The target is the probable chemoreceptor glutamine deamidase CheD from Pseudomonadaceae.

Target sequence: MARVVEYFLQPGDVVFGGRQMRLCTVLGSCVALVFWHPQRLLGGMCHYMLPRQRSQGVGNLNGRYAADALALLLECIHRAGARPEQFEVSLFGGADMFPGIKRCNGIGIGQQNVDAARSLIQAHGLQCRVYHVGGRGHRHLVFDVSTGRLQLNHVNSLLKVFEAPKSHA

Starting minibinder sequence: MRSTDDLTDEEIEEEAALLLRSQALVLLALIEQFEERGDPAEVRIARRRFRHVARASGGDPREFLRLLEEARRQ

Modelled complex:
């Protein structure tokens, strides 16, 4: 059968394609939106870092921002001859990685990213199938476009990962 | 009057740099996991991903490795 092509999304990346694709990423306070078309076996993922653009922003779409990342995915969907409501949507990430990181209105950046995704999903009339957001620690996400399968490994804390090498070593 | 969530360009870039540093640390933890399992191909790929994000954050990859070593020993 056809070989699987694996894509690893860095912050700001948006990837969209067909059944041969496996999309992978690792999330801290960043958020991934996952789109899957169950009939056509099309899918995409983004990895955005920031909940909003500047109010004075102009120019190119930049997948580091929530609204732009969604806009880039929607453009891919339209170019594929599909409609956004035909996709199952899932949302991952938004952890509190560094307590005390700058919070303009008392809300951490991870939560702000989750809130941005929820607002965008609602504004576009999308139906979100799976949410796994917030809390602490990193998430490793694998999405298989051919099956729609999502695999998630949630690690409790970045500090725990750094501090706990196995004692046998 | 400045109780809104509007950030200046400089503040946005500072936030982005901090978030990229967080991502670099996550990728560094994966490198250690692959090294413990003896998976050299995965280690090479993970190191490339780590270096890319570390540099994008404005940092030096060697500084991240030093910080990890220090955290492990304390």

All structures and effects described here come from comparing computed models, and none is measured.

The first round puts proline in place of Leu7, glutamine in place of Ala16 and phenylalanine in place of Leu30 in the binder. Leu7, in a loop, has no lasting contact with the target. On the first helix, Ala16 grazes target Met49 and Leu50, and Leu30 grazes target Val26. Compared with the starting design, these mutations produce far looser predicted binding, so that design remains the parent sequence. The variant cannot be placed reliably on the target, and the three effects cannot be separated.

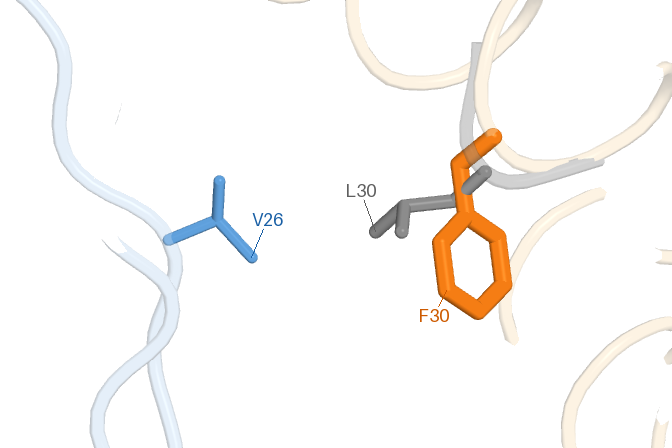
Phenylalanine in place of Leu30, laid onto the earlier pose near target Val26, with the old side chain gray, the new one orange and target residues blue. These views use one predicted model apiece and draw its polar contacts as dashes; only those that persist from model to model count as bonds in the text.

The second round puts arginine in place of Leu18, a first-helix residue with no consistent partner on the target. The binder bearing it is predicted to engage the target far more tightly than the parent sequence does, and the mutation is kept. Arg18 lies against target Phe98, despite the like charge of target Arg103 nearby. Elsewhere, binder Thr4 meets target Pro51 and binder Asp9 hydrogen-bonds to target Ser55, while binder Val26 loses touch with the target's own Val26. Arginine's long chain and flat, charged tip suit an aromatic ring, which may account for much of the gain.

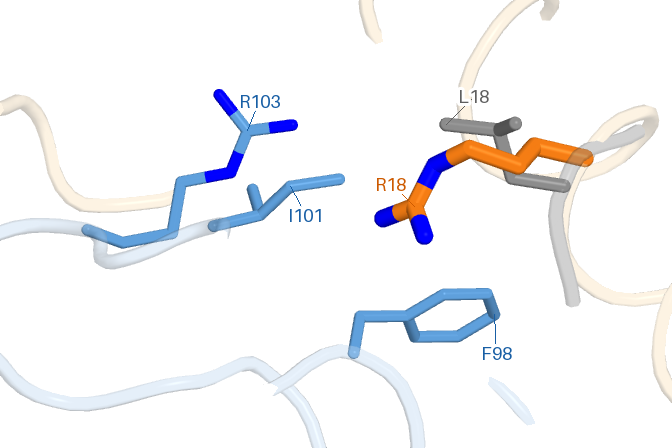
Arginine in place of Leu18, with target Phe98, Ile101 and Arg103.

The third round brings alanine in place of Ser22 and isoleucine in place of Val26, both on the first helix. Ser22 rests against target Phe98 and Phe162, and Val26 against target His138 and Phe162. Should the binder carry both, its affinity is expected to rise, and the pair joins the parent sequence. Each new residue keeps the old partners, and Ile26 also reaches target Met97. Removing a hydroxyl and adding a methyl group plausibly gives a better match to this largely nonpolar surface.

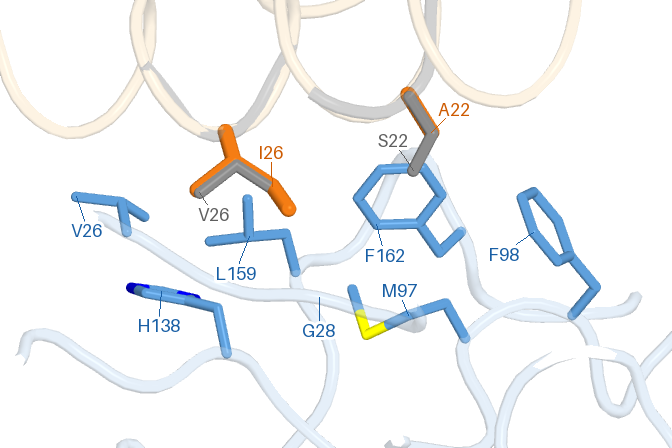
Alanine in place of Ser22 and isoleucine in place of Val26, with target Met97, Phe98, His138 and Phe162.

The fourth round tries serine in place of Met1 and leucine in place of Arg49. Met1, at the binder's tip, only brushes target Asn105 and Gly106. Arg49, on the second helix, forms a salt bridge with target Glu6, leans on Phe8 and makes a backbone hydrogen bond to Gln10. The variant's modelled engagement with the target fades sharply, and it is set aside. Ser1 holds no contact, while Leu49 touches target Phe8 and Gln10 without either polar bond. Losing those bonds while keeping a bulky side chain may be costly, although the mutation at position 1 could contribute.

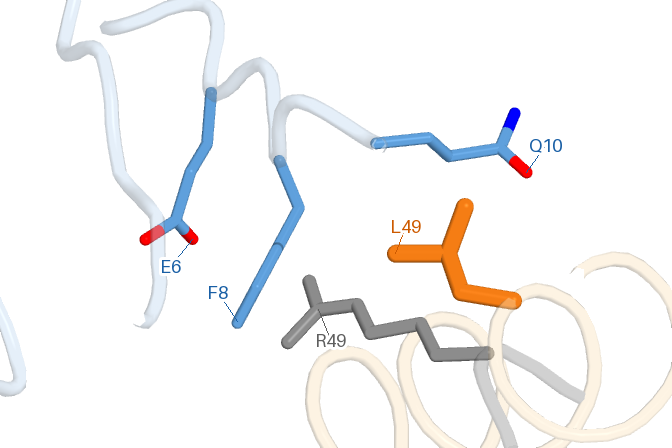
Leucine in place of Arg49, with target Glu6, Phe8 and Gln10.

The fifth round puts phenylalanine in place of Thr4 and tryptophan in place of Leu19. From the opening loop, Thr4 touches target Pro51 and hydrogen-bonds to Gln112. Leu19, on the first helix, sits among target Met49, Leu50, Phe98 and Ile109. Given these mutations, the model expects greatly diminished binding, and the parent sequence stands. No dependable complex emerges. Tryptophan may be too large for the space leucine fills, and phenylalanine lacks threonine's hydrogen-bonding hydroxyl, so either could be responsible.

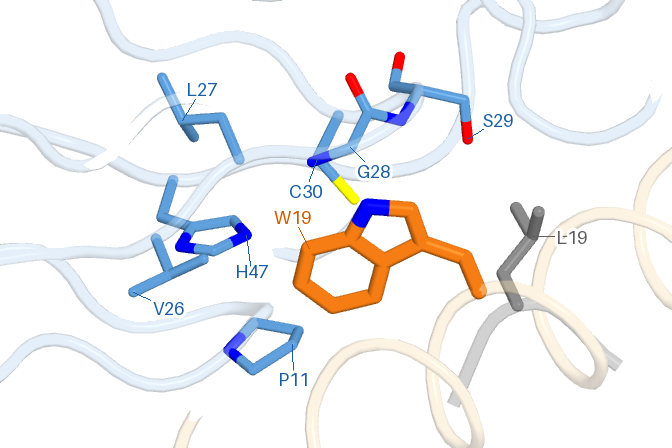
Tryptophan in place of Leu19, with target Pro11, Ser29, Cys30 and His47.

The sixth round restores valine in place of Ile26, which contacts target Met97, His138 and Phe162. Compared with the parent sequence, this produces looser predicted binding, so isoleucine stays. Valine retains His138 and Phe162 but falls short of Met97. Because binder Ala22 is present in both designs, the comparison isolates position 26 and suggests that isoleucine's extra reach is useful in itself.

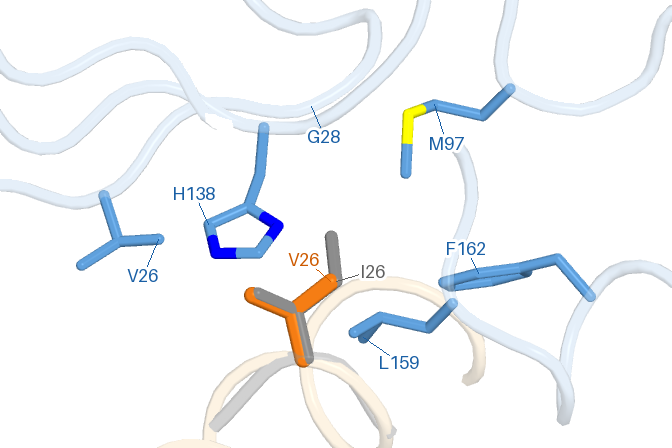
Valine in place of Ile26, with target Met97, His138 and Phe162.

The seventh round alters the first helix with arginine in place of Glu15, isoleucine in place of Leu27 and phenylalanine in place of Leu30. Glu15 lies against target Leu50, and both leucines against target Val26. The binder bearing all three is predicted to engage the target far less tightly than the parent sequence does, and none is kept. Its position is too uncertain for contacts to be read. Phe30 also features in the first round, which hints at crowding near target Val26, but neither round tests it alone.

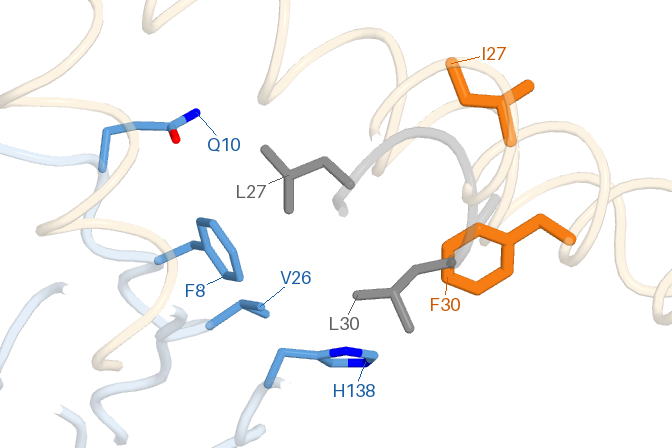
Isoleucine in place of Leu27 and phenylalanine in place of Leu30, laid onto the earlier pose near target Phe8, Gln10, Val26 and His138.

The eighth round combines lysine in place of Arg2, alanine in place of Arg49 and tyrosine in place of Leu68. Arg2, in the opening loop, grazes target Asn105; Arg49 engages target Glu6, Phe8 and Gln10; and Leu68, on the third helix, touches target Val161. Should the binder carry these mutations, its computed affinity will rise, and all three enter the parent sequence.

Lys2 and Tyr68 merely skim target Cys104 and Leu159, respectively, and Ala49 keeps only target Phe8. Binder Leu30, however, gains target Phe8 and His140, and binder Ile26 gains target Val26. The salt bridge from position 49 is evidently dispensable. A small residue there may let neighbouring side chains settle closer than leucine allows, though the credit cannot be assigned to one mutation.

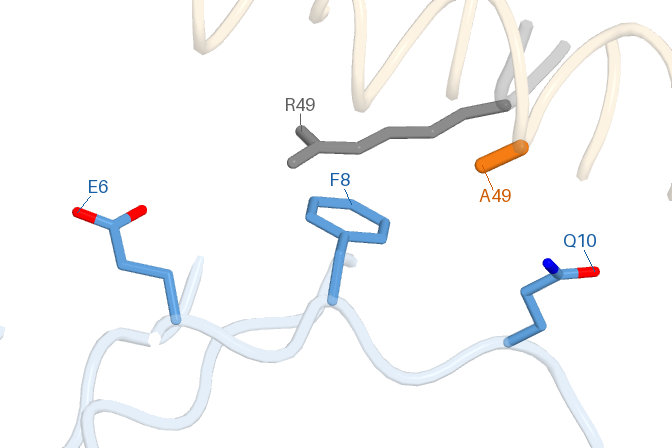
Alanine in place of Arg49, with target Glu6, Phe8 and Gln10.

The ninth round puts glutamate in place of Ile26, now surrounded by target Val26, Met97, His138 and Phe162. This variant's predicted engagement fades steeply, and isoleucine is retained. The model finds no convincing bound arrangement. The likely reason is that a carboxylate must shed water to enter this mostly nonpolar site and receives little in return.

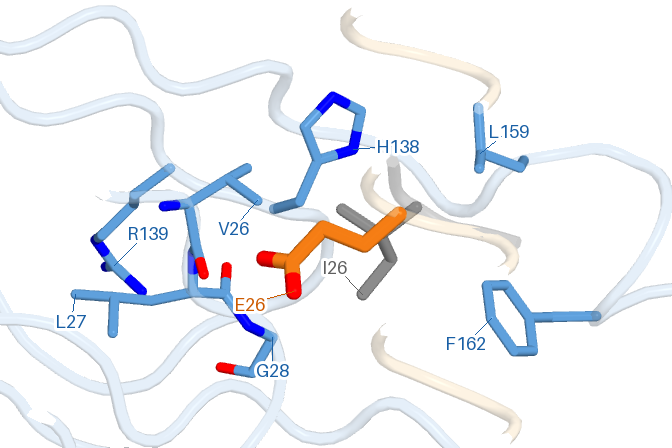
Glutamate in place of Ile26, laid onto the earlier pose near target Val26, His138 and Phe162.

The tenth round introduces proline in place of Glu15, arginine in place of Leu25 and leucine in place of Ala71. Glu15 now only brushes target Leu50 and Ile109. Leu25, on the first helix, rests on target Val161 and Phe162, and Ala71, on the third, on Lys160 and Val161. Given this set, the model expects much diminished binding, and the parent sequence is unchanged. With no reliable complex to inspect, several causes remain possible: proline may disrupt the helix, arginine brings charge to a nonpolar patch, and leucine may crowd a close contact.

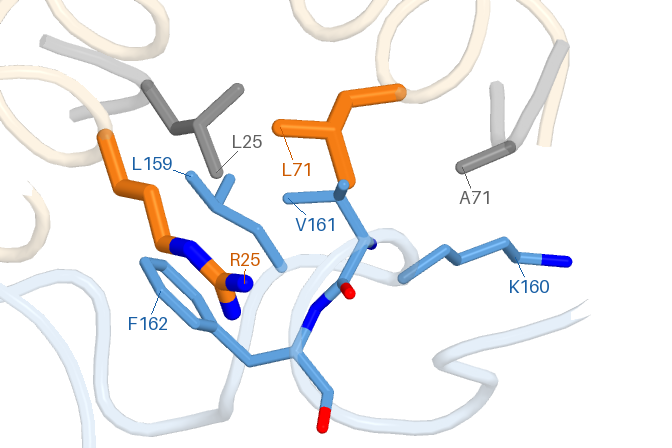
Leucine in place of Ala71 and arginine in place of Leu25, laid onto the earlier pose near target Leu159, Lys160, Val161 and Phe162.

The eleventh round has alanine in place of Arg18, which lies on target Phe98, and aspartate in place of Leu25, the partner of target Val161 and Phe162. Together they produce far looser predicted binding than the parent sequence, and both are discarded. The variant has no well-defined placement. Alanine is probably too short to reach Phe98, and aspartate is a poor match for two hydrophobic side chains, but their shares of the loss are unknown.

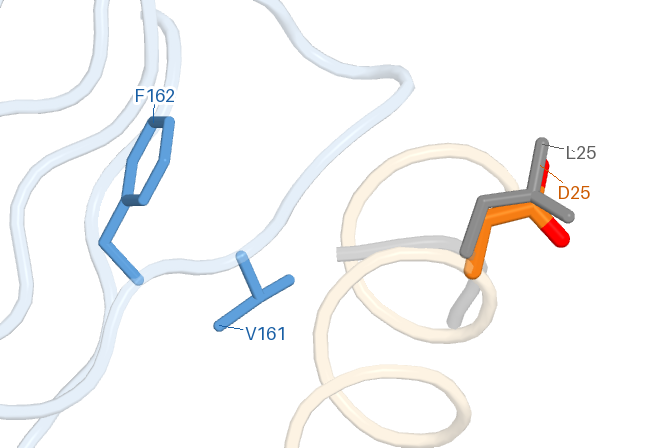
Aspartate in place of Leu25, with target Val161 and Phe162.

The twelfth round tests phenylalanine in place of Leu25, at the same contact with target Val161 and Phe162. The binder bearing it is modelled to engage the target about as tightly as the parent sequence does, and leucine stays. Phe25 keeps both partners, while binder Leu19 and Ala22 lose contact with target Phe98. The site seems to accept a larger hydrophobic residue without rewarding it.

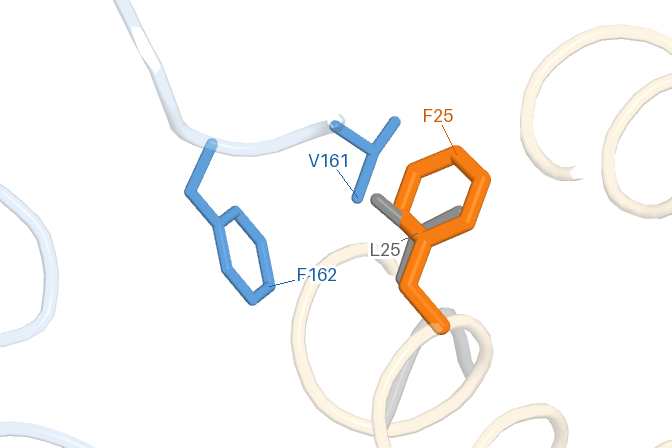
Phenylalanine in place of Leu25, with target Val161 and Phe162.

The thirteenth round puts valine in place of Ile31, a first-helix residue with no persistent target contact. Should the binder carry it, predicted affinity will hold roughly steady, and the mutation is not adopted. Val31 likewise finds no partner, so the missing methyl group presumably matters little to the interface.

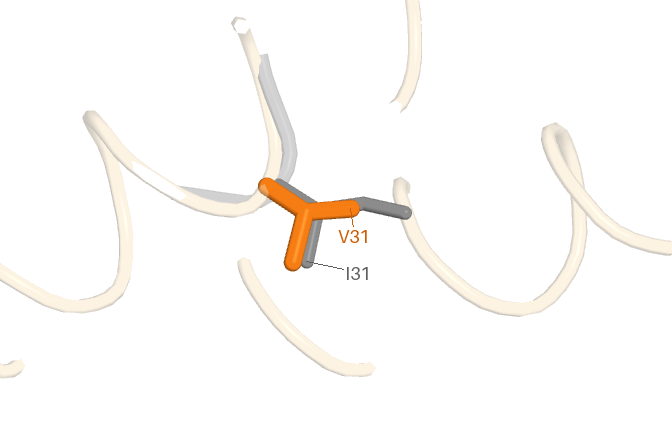
Valine in place of Ile31, with no target residue near enough to be drawn.

The fourteenth round gives the binder asparagine in place of Leu19, phenylalanine in place of Leu25 and methionine in place of Ala49. Leu19 contacts target Met49, Leu50, Phe98 and Ile109; Leu25 contacts target Val161 and Phe162; and Ala49 contacts target Phe8. The variant's engagement is predicted to fade, and the parent sequence is retained.

Asn19 hydrogen-bonds to target Ser29 and the backbone of target Met49, Phe25 keeps leucine's partners, and the new methionine touches target Phe8 and Gln10. Contacts gained elsewhere include a salt bridge from binder Glu14 to target Arg103. Since Phe25 alone is neutral, suspicion falls on positions 19 and 49. The new polar bonds may fail to repay the loss of leucine's hydrophobic packing, or methionine may be too bulky.

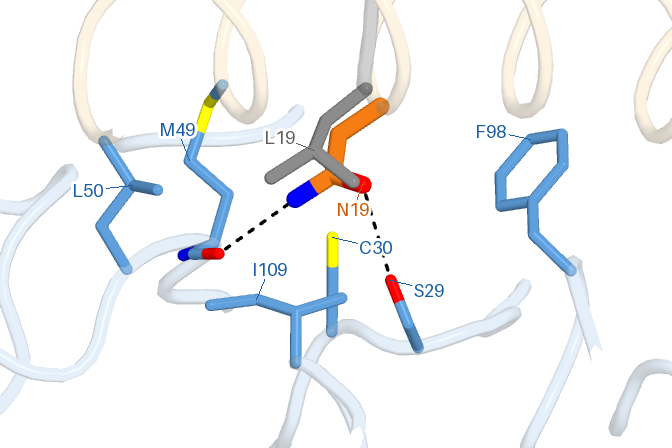
Asparagine in place of Leu19, with target Ser29, Met49, Leu50, Phe98 and Ile109.

The fifteenth round puts aspartate in place of Ser3, a loop residue with no regular hold on the target. Given this mutation, the model expects essentially unaltered binding, and serine stays. Asp3 just reaches target Gln112. Binder Leu7 gains a backbone hydrogen bond to target Arg54 while binder Glu13 loses its salt bridge to that residue, and the two changes may offset each other.

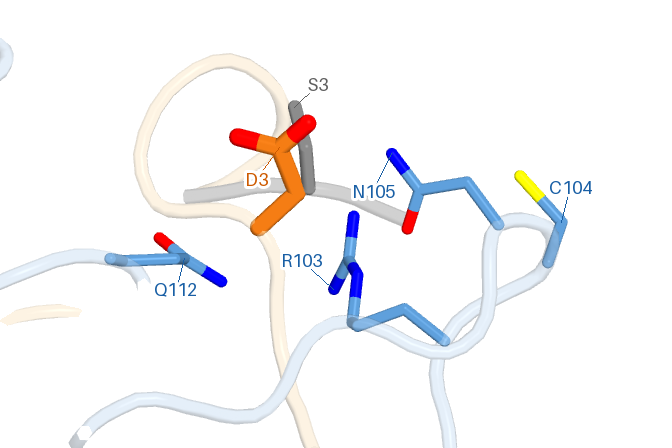
Aspartate in place of Ser3, with target Arg103, Cys104, Asn105 and Gln112.

The sixteenth round pairs aspartate in place of Ser3 with serine in place of Thr8, both loop positions without a stable target partner. The pair produces predicted binding about equivalent to that of the parent sequence and is not carried forward. Neither new residue forms a lasting contact, which probably explains the lack of effect.

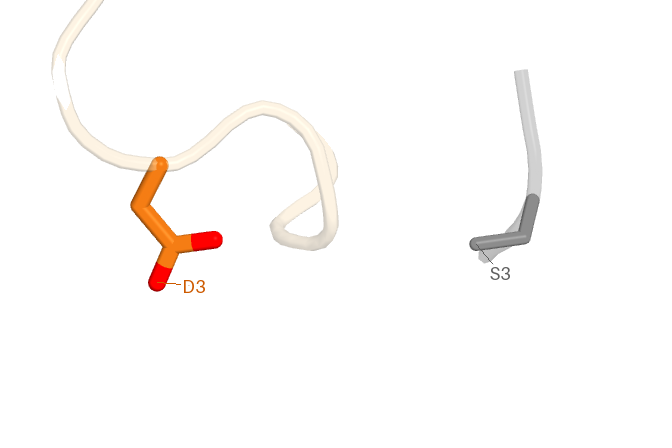
Aspartate in place of Ser3, with the old binder laid onto the new pose and no target residue near enough to be drawn.

The best design is therefore the one from the eighth round, carrying Lys2, Arg18, Ala22, Ile26, Ala49 and Tyr68. It is predicted to bind far better than the starting design, through a confidently modelled interface.

Final sequence: MKSTDDLTDEEIEEEAARLLRAQALILLALIEQFEERGDPAEVRIARRAFRHVARASGGDPREFLRLYEEARRQ

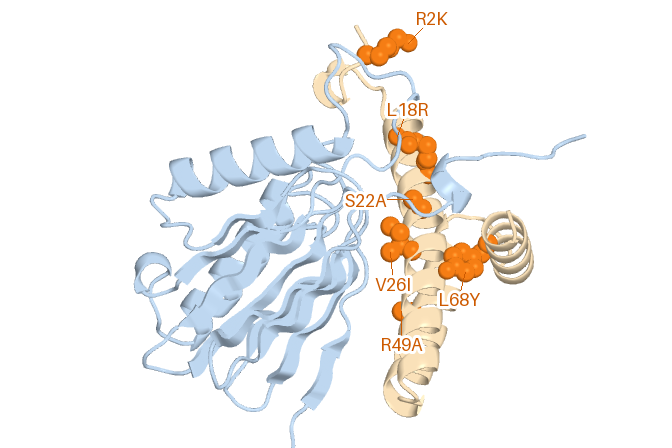
The whole final complex, with the target pale blue, the binder pale orange and side chains that differ from the start as orange spheres.

The predictions favor a binder whose first helix presents a largely hydrophobic face to CheD. The clearest preferences, each tested alone, are for arginine at position 18, against target Phe98, and isoleucine at 26, reaching target Met97. Leucine and phenylalanine serve about equally at 25. Combined mutations point less firmly to leucine at 19 and 30 and alanine at 22 and 49. Polar contacts accompany this core, although none is tested alone: binder Gln23 bonds to the backbone of target Val26, Thr4 to target Gln112 and His52 to target Gln10, while binder Asp5, Glu13 and Glu42 pair with target Arg52, Arg54 and Arg22, respectively.

The predictions argue against a shorter or acidic side chain at position 26. With less certainty, they also disfavor charge at 25, a very large or polar residue at 19, phenylalanine at 30, leucine or methionine at 49, and proline within the first helix. Small changes at positions 3, 8 and 31, which make little or no contact with the target, bring no predicted advantage.